# An antibody Fv against the LuxR-type domain of GfsR

An arginine near the start of a target helix faces the antibody's CDR-H3 loop, which holds it through backbone hydrogen bonds. The target is the LuxR-type helix-turn-helix domain of GfsR, a probable transcriptional regulator from Streptomyces halstedii. None of these antibodies has been made or assayed, so all structures and effects on binding are predictions.

Target sequence: DSSPSLALSPQEREIMTRLASGLSVREIAVEMRLAEKTVRNYLSHIYGKLGVRSRSQALLRWLGHP

Starting Fv: VH: QVQLVQSGSELKKPGASVRISCKASGYTFTSYLINWVRQAPGQGLEWMGWIDTGTGKPTYAQAFTGRFVFSLDTSVNTAYLQINSLEAGDTAVYYCARALDSDTLALAYWGQGTLVTVSS VL: QSALTQPPSASGSPGQSVTISCTGTSSDIGGYNDVSWYQQHPGSAPKLIIYENSERPSGVPDRFSGSKSGNTASLTVSGLQAEDEADYYCSSRLTVLILVFGGGTKLTVL

Predicted structure:
């Protein structure tokens, strides 16, 4: 990764991939064997890295939607 | 105390244009998409698309690419739906809506709706 | 048109239970996409009553319950009351961000 401060970690990318597939926080937590609170903490960090405040906007940034 | 307040009803002739406003309050406007939903008289709900309030970029459902234009004025926390070249089939109630919270996509907050009537 | 199929009407007597179905495909309801349910009384905006398949927003009575199995989501209204007479819409996603509504079900309380 050429820009660590802008890049999502492998775990963060796994979370976003599942989120973009339509999984709820609960379903992501089950698949990844994490607590729901842990997934929400990851999402909070992901939003910060993407410069957004909501799941919808995070998904738009992740999917490259203009 | 999230609120979406829409502009009043409109009576228009075919071929005219209309612009509906949706003024948001009680939250950070640029943090949530604004969705637009149409409901023709006696019909169901139809998702029209959304506008990303952070970037100003719209996404339209397939049926609404063309005469329908979403826009924003972030200085007054307001989203707009403009309908050009109005047709009789555009007669409907138009709603704006926002997701429940930052972790959810479900539409919890709705404007009161704006009736647009297109009649010759 | 709508990818989500609902019966056009449903009915029940006060105190009974009514279940409204919402059938989609393996690429929406049958996949990982969340189902939401909306209640709409005449002249009013829709009200969210179920999200993420089975969760209730604050203020929605627990006699409203939702579930999803295979390609079908279900809304159950138990302890039916006159005020439950309304139109009910399911929604899900065709893609992660493209929302679709079902055709709606008119619930009549006999």
């Amino acid at each position: 990764d050429s820009s660590p401060s802008l890049a999502l970690s492998p775990q963060e990318r796994e979370i976003m991939t599942r989120l973009a597939s339509g999984l709820s926080v609960r379903e992501i937590a089950v698949e990844m064997r994490l607590a729901e609170k842990t997934v929400r903490n990851y999402l909070s960090h992901i939003y910060g890295k993407l410069g957004v405040r909501s799941r919808s906007q995070a998904l738009l940034r992740w999917l490259g939607h203009p | 105390q999230v609120q979406l307040v829409q502009s009043g009803s409109e009576l228009k002739k075919p071929g005219a244009s209309v612009r509906i406003s949706c003024k948001a309050s009680g939250y950070t406007f640029t943090s949530y998409l604004i969705n637009w939903v149409r409901q023709a008289p006696g019909q169901g709900l139809e998702w029209m698309g959304w506008i990303d309030t952070g970037t100003g970029k719209p996404t339209y459902a397939q049926a609404f690419t063309g005469r329908f234009v979403f826009s924003l004025d972030t200085s007054v926390n307001t989203a707009y739906l403009q309908i050009n070249s109005l047709e009789a089939g555009d007669t409907a109630v138009y709603y704006c809506a926002r997701a429940l919270d930052s972790d959810t996509l479900a539409l919890a907050y709705w404007g009161q709706g704006t009736l647009v009537t297109v009649s010759s | 048109q709508s990818a989500l199929t609902q019966p056009p009407s449903a009915s029940g007597s006060p105190g009974q239970s009514v279940t409204i179905s919402c059938t989609g495909t393996s690429s929406d309801i049958g996949g990982y996409n969340d189902v939401s349910w909306y209640q709409q009384h005449p002249g009013s905006a829709p009200k969210l009553i179920i999200y993420e398949n089975s969760e209730r927003p604050s203020g929605v009575p627990d006699r409203f319950s939702g579930s999803k199995s295979g390609n079908t989501a279900s809304l159950t209204v138990s302890g039916l009351q006159a005020e439950d007479e309304a139109d009910y819409y399911c929604s899900s996603r065709l893609t992660v961000l493209i929302l679709v509504f079902g055709g709606g079900t008119k619930l009549t309380v006999l």

Numbering runs sequentially along each chain. Antibody residues are marked heavy or light, and unmarked residues, such as that arginine, R55, belong to the target. Each trial is compared with the parent sequence, the best design up to that point.

## CDR-H3 and the surrounding loops

In trial 1, heavy D103F is predicted to strengthen binding greatly. The aspartate contributes only a backbone hydrogen bond to R55. Phenylalanine keeps that bond and lays its ring against V25, R40 and L43, while heavy L105 gains contact with R55 and light E52 with S24. The ring probably buries nonpolar surface, including the arginine's aliphatic stem, that a short carboxylate leaves uncovered. This variant becomes the parent sequence.

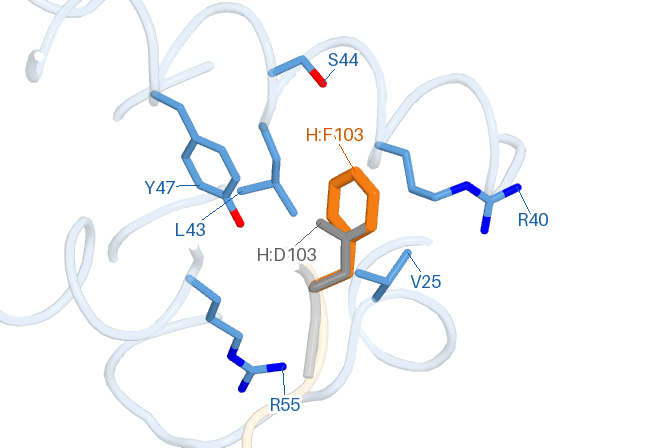
Heavy D103F beside V25, R40, L43 and R55, with the old side chain in gray, the new one in orange and target residues in blue. Throughout, dashed lines are the polar contacts of just the one model drawn; the description keeps to bonds found in a majority of the models.

Trial 2 combines heavy G54M + S102W + T104E with light V96Y, and predicted affinity falls sharply. The variant cannot be placed reliably on the target. In the parent, heavy S102 lies against S54 and makes backbone hydrogen bonds to Y47 and R55, while light V96 meets A20 and L59. Large rings may crowd these spots, though no single mutation can be blamed.

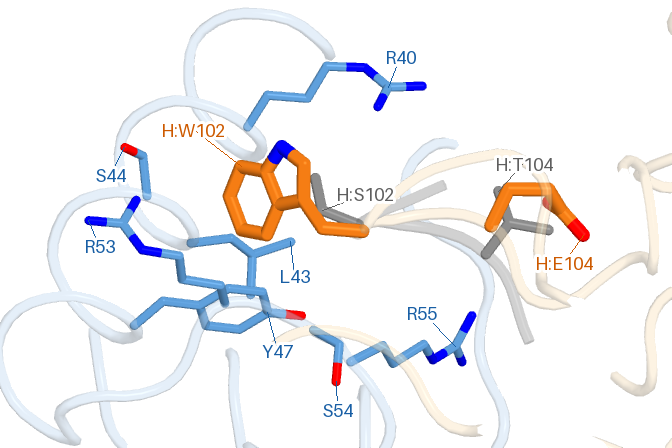
Heavy S102W + T104E near Y47, S54 and R55.

Heavy T30K with light L97D, in trial 3, is predicted to bind far more weakly. No dependable binding geometry emerges. Heavy T30 reaches Q57 through its backbone, which lysine could in principle also do. Light L97 covers L60, L63 and H65, so placing a charge on this largely hydrophobic patch is the likelier problem.

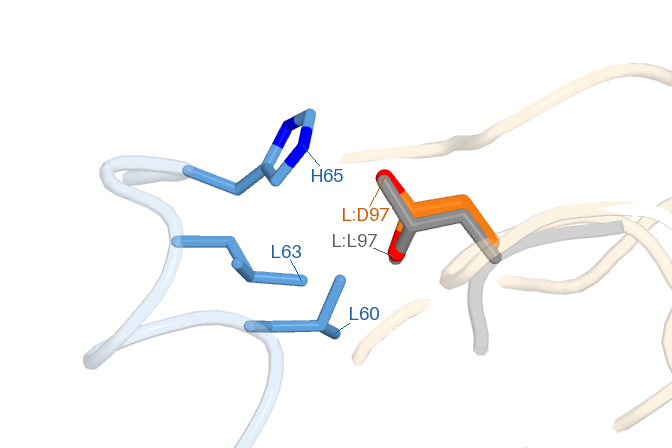
Light L97D, laid onto the parent's pose, beside L60, L63 and H65.

For trial 4, heavy Y32F + F103D with light N33G, the predicted effect is strongly negative. Aspartate hydrogen bonds to Y47 but gives up the ring's contacts with V25, R40 and L43, and light E52 leaves S24. The other two positions keep their contacts, so the reversal of trial 1 probably accounts for the loss.

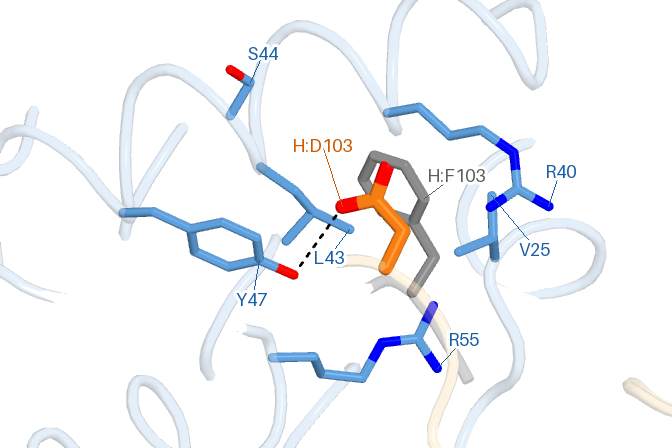
Heavy F103D among V25, R40, L43, Y47 and R55.

## The light chain and the polar edge

Trial 5 pairs heavy T59Q with light S54E and is predicted to bind more tightly. Serine only grazes R26, whereas the longer, negatively charged glutamate forms a salt bridge with it. Heavy position 59 has no lasting target contact in either form, which makes the salt bridge the more plausible cause. Both mutations are carried forward.

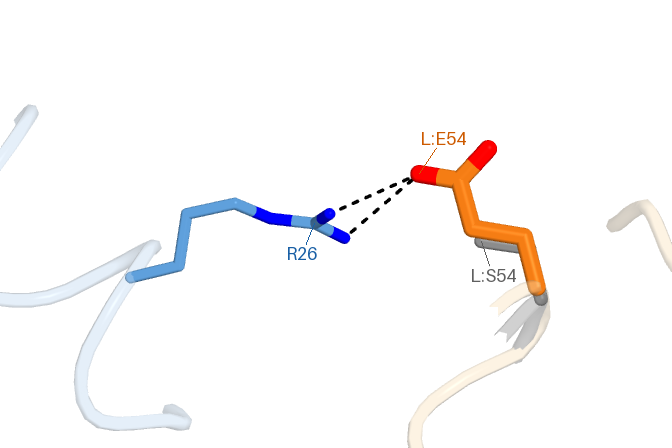
Light S54E next to R26.

Predicted affinity drops steeply in trial 6, with heavy F103D and light E54S + E55D + V96T. Light S54 loses the bridge to R26, although light D55 preserves its own. Light T96 lets go of A20 and L59, and light E52 of S24. Heavy D103 now forms a salt bridge with R40 and a hydrogen bond to Y47, but these apparently cannot offset the combined losses.

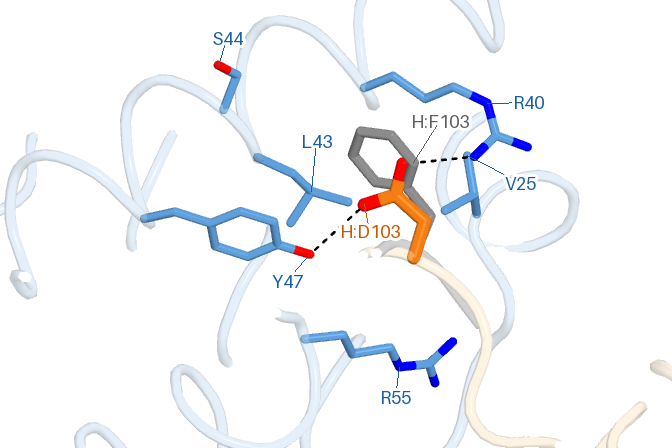
Heavy F103D with R40, L43, Y47 and R55.

Light E52I, alone in trial 7, is predicted to weaken binding severely. Both side chains rest against S24, so the contacts do not explain the result. One possibility is that a carboxylate suits this polar, arginine-rich part of the target better than a branched hydrocarbon.

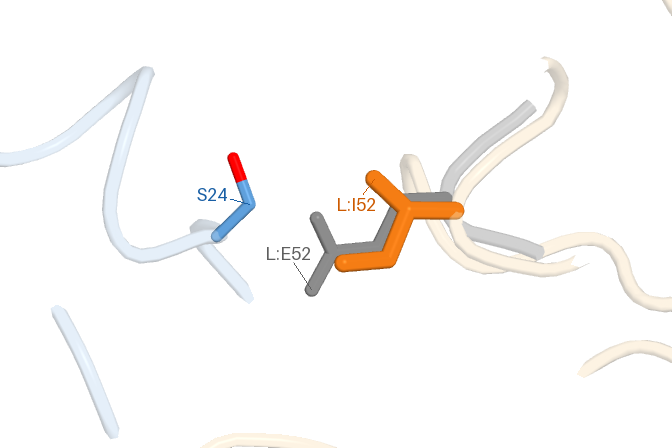
Light E52I beside S24.

In trial 8, heavy Y32F with light Y32K + D34E raises predicted affinity. Light D34 only skims G22, but glutamate, one methylene longer, reaches R55 to form a salt bridge. Light K32 retains the tyrosine's contacts with G22 and L23 and adds S21. Heavy F32 stays against S54, and heavy S102 gains a hydrogen bond to the R53 backbone. The individual contributions are unresolved, and all three mutations enter the parent sequence.

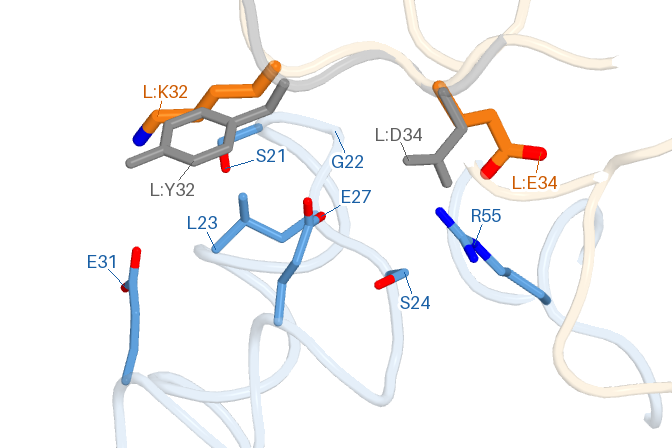
Light Y32K + D34E near S21, G22, L23 and R55.

## The central surface from R53 to L63

Trial 9, heavy F32I + L33R with light N33A + E34N, scores far below the parent in predicted binding. The modelled complex is too uncertain to give new contacts. The mutations remove the ring against S54, the leucine against S56 and the acid paired with R55. An arginine at heavy 33 may also be repelled by the basic residues nearby.

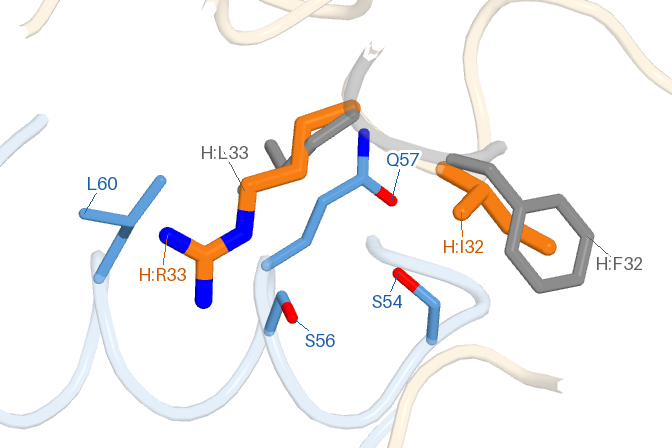
Heavy F32I + L33R, laid onto the parent's pose, near S54, S56, Q57 and L60.

Heavy L33K + S102A with light E55D, in trial 10, has a large negative predicted effect. Again the Fv finds no trustworthy orientation. Alanine lacks the hydroxyl with which heavy S102 can bond to the R53 backbone, and lysine brings a charge to the contact with S56. Light E55 is only marginally in contact with R26 in this parent, so shortening it may matter less.

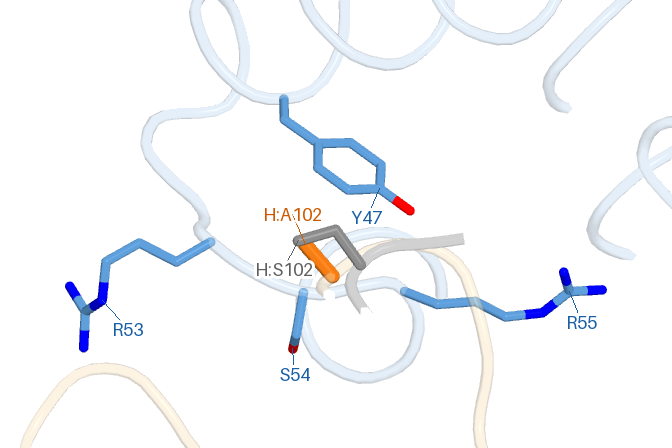
Heavy S102A beside Y47, R53, S54 and R55.

Trial 11 introduces heavy G54K + T104N and light L97R, which together are predicted to weaken binding greatly. Light R97 only brushes L60 and L63, where leucine sits snugly. Heavy D52 loses contact with L60, and light E52 loses a salt bridge it makes to R55 in this parent. Heavy K54 gains a hydrogen bond to the G51 backbone and heavy F103 meets Y47, while heavy N104 remains peripheral. As in trial 3, a charge seems poorly suited to the leucine patch.

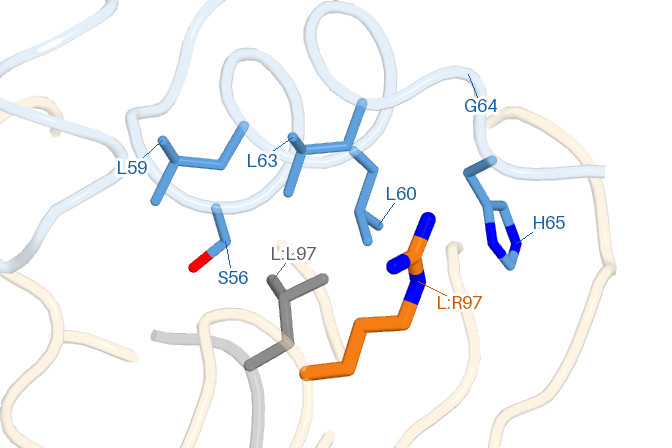
Light L97R near L60, L63 and G64.

With heavy L33E + F103R + T104Q and light V96H, trial 12 is predicted to bind much more weakly. Its position on the target is unresolved. Three hydrophobic side chains at the interface become polar or charged, and heavy R103 would bring a positive charge between R40 and R55. Lost burial and repulsion are both plausible causes.

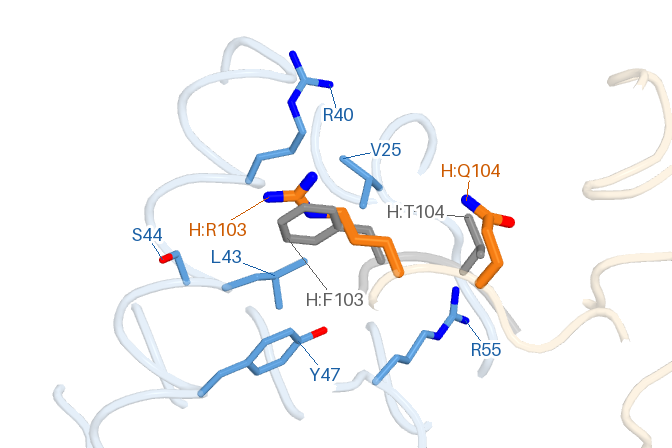
Heavy F103R + T104Q near R40, L43 and R55.

In trial 13, heavy F103Y + T104S + L105F with light L97G lowers predicted affinity by a wide margin. No credible complex is obtained. Glycine removes the side chain covering L60 and L63, and phenylalanine adds bulk where heavy L105 meets R55 and S56. Whether heavy 103 tolerates an extra hydroxyl cannot be judged from this combination.

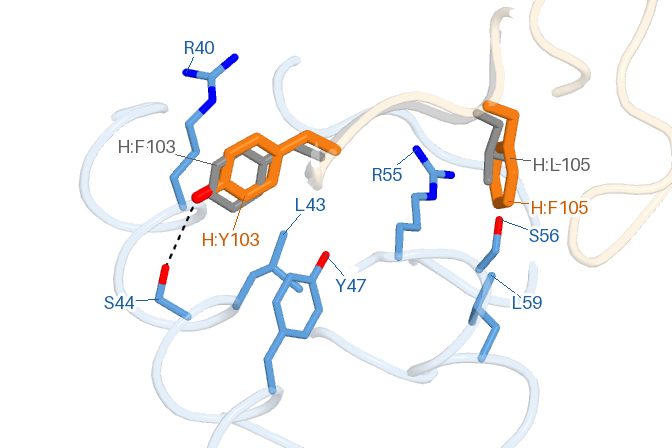
Heavy F103Y + L105F near R40, L43, R55 and S56.

Trial 14, heavy S31N + L33N + L105Y with light V96T, also has a strongly negative predicted effect. Heavy N31 keeps the serine's contacts, heavy N33 trades S56 for a hydrogen bond to Q57, and heavy Y105 extends to L59. Light T96 leaves L59, touches L63 and bonds to the A20 backbone. Further contacts appear nearby, while light E52 loses its bridge to R55. The contacts give no clear explanation, although burying polar groups in place of hydrocarbon may cost more than the new bonds return.

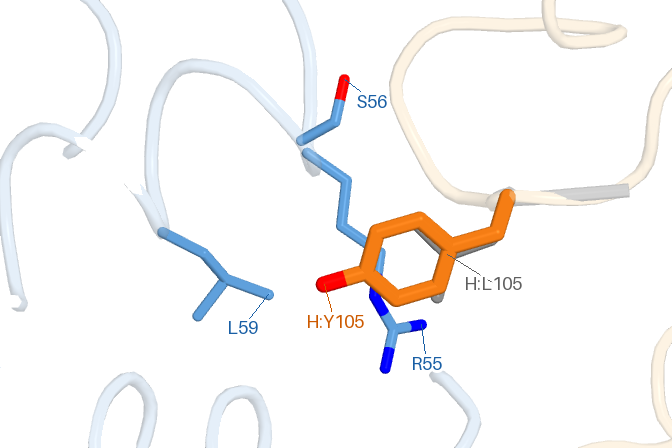
Heavy L105Y beside R55, S56 and L59.

Heavy L33G + F103V with light E54S + V96G, in trial 15, is predicted to bind far more weakly. The model offers no reliable arrangement of the partners. Every mutation shrinks a contacting side chain, probably uncovering S56, the R40 and L43 surface and the A20 and L59 patch, and removing a salt bridge partner of R26.

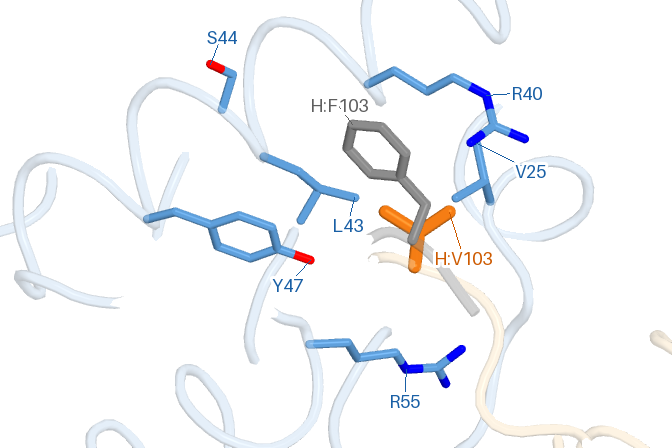
Heavy F103V among V25, R40, L43 and R55.

Predicted affinity falls in trial 16, with heavy S102Q + L105W and light N33M. Glutamine keeps the backbone bonds to Y47 and R55 and leans on Y47, but loses the bond to R53. Tryptophan leaves S56 and scarcely reaches R55. Light M33 gains contact with G22 as light K32 loses it. The charges around R55 also look less favorable, since light E52 loses its salt bridge and light R93 comes close.

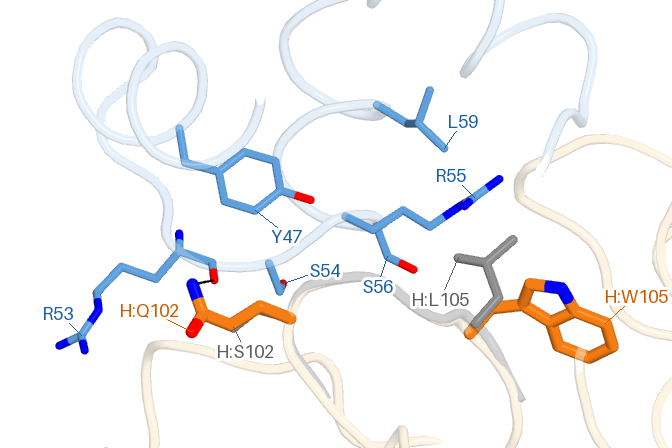
Heavy S102Q + L105W near Y47, R53, R55 and S56.

## CDR-H2 and the rim of the site

Trial 17, heavy F32W + L33D + D52W + S102T, is predicted to weaken binding markedly. The variant has no well-defined placement. In the parent, heavy D52 hydrogen bonds to Q57, touches L60 and pairs with R61, and tryptophan cannot supply that charge. A lost leucine at heavy 33 and added bulk at heavy 32 and 102 may also contribute.

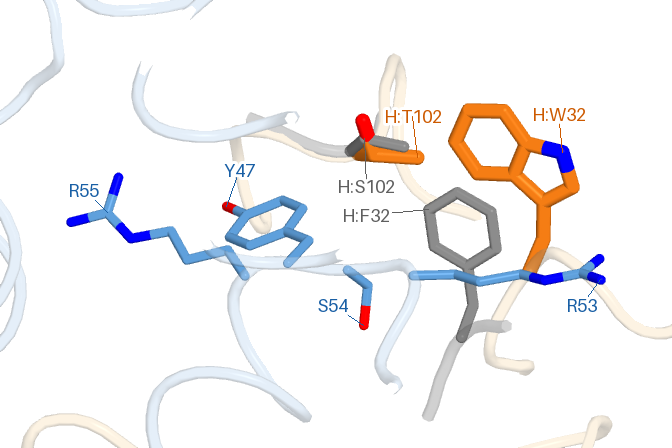
Heavy F32W + S102T near Y47, R53, S54 and R55.

Trial 18 combines heavy G54R + K57F with light E34Q + V96P and is predicted to strengthen binding. Where glycine hardly reaches Q57, heavy R54 lies along V52 and hydrogen bonds to the P66 backbone. Heavy F57 meets H65, whereas the lysine has no persistent contact. Light Q34 exchanges the R55 salt bridge for hydrogen bonds to E27 and the G22 backbone, plus contact with S24. Light P96 still covers A20 and L59, and light L97 gains L59.

There are costs: heavy R54 sits near the like-charged R61, heavy D52 loses its bridge to R61, heavy L105 leaves S56, and light K32 leaves G22. The broader interface appears to outweigh them, and the four mutations are kept together.

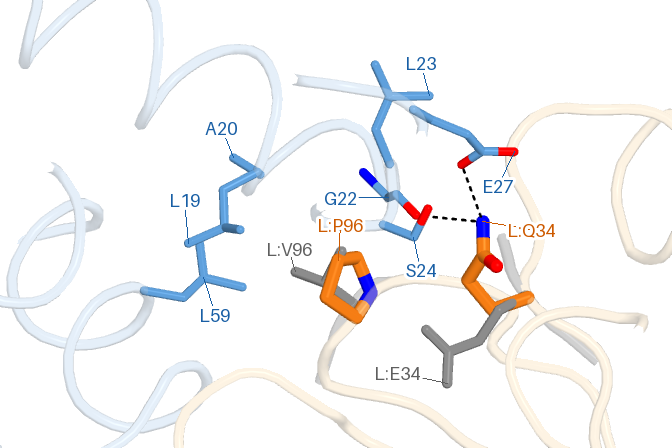
Light E34Q + V96P near A20, G22, S24, E27 and L59.

## The interface as a whole

The trial 18 design is the best overall, with a confidently modelled interface and far higher predicted affinity than the starting Fv. It carries heavy Y32F + G54R + K57F + T59Q + D103F and light Y32K + D34Q + S54E + V96P.

Final Fv: VH: QVQLVQSGSELKKPGASVRISCKASGYTFTSFLINWVRQAPGQGLEWMGWIDTRTGFPQYAQAFTGRFVFSLDTSVNTAYLQINSLEAGDTAVYYCARALDSFTLALAYWGQGTLVTVSS VL: QSALTQPPSASGSPGQSVTISCTGTSSDIGGKNQVSWYQQHPGSAPKLIIYENEERPSGVPDRFSGSKSGNTASLTVSGLQAEDEADYYCSSRLTPLILVFGGGTKLTVL

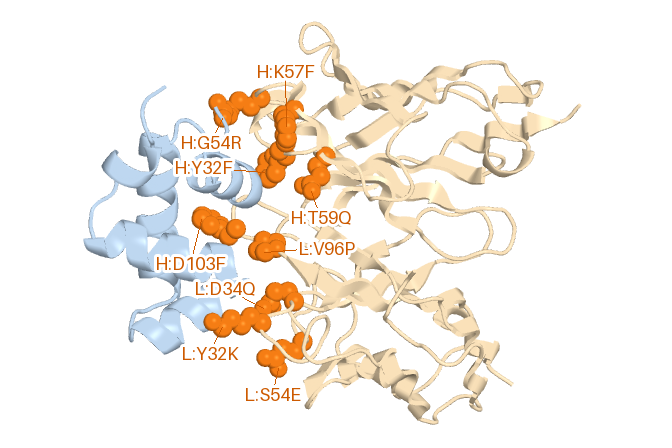
The final complex, with the target in pale blue, the Fv in pale orange and side chains that differ from the start as orange spheres.

The predictions most clearly favor phenylalanine at heavy 103, against V25, R40, L43 and Y47, and glutamate at light 52, beside S24. These are the two positions tested alone, and the remaining preferences are inferred from combinations.

In the center, the predictions favor a small hydroxyl side chain at heavy 102, bonding along Y47, R53 and R55, with leucines at heavy 33 and 105. Heavy S31 and F32 cover R53 and S54, while heavy T30 and D52 hydrogen bond to Q57. The hydrophobic patch of A20, L59 and L60 suits heavy W50, valine or proline at light 96 and leucine at light 97. Around the edge, the favored design has glutamates at light 54 and 55 facing R26, glutamine at light 34 reaching G22 and E27, and larger side chains at heavy 54 and 57 meeting V52, H65 and P66.

The predictions disfavor charged, polar or truncated replacements for the hydrophobic contact residues, added bulk at heavy 102 and 105, and a hydrocarbon in place of light E52. New polar bonds appear most useful at the rim, where they can be added while the hydrophobic contacts stay in place.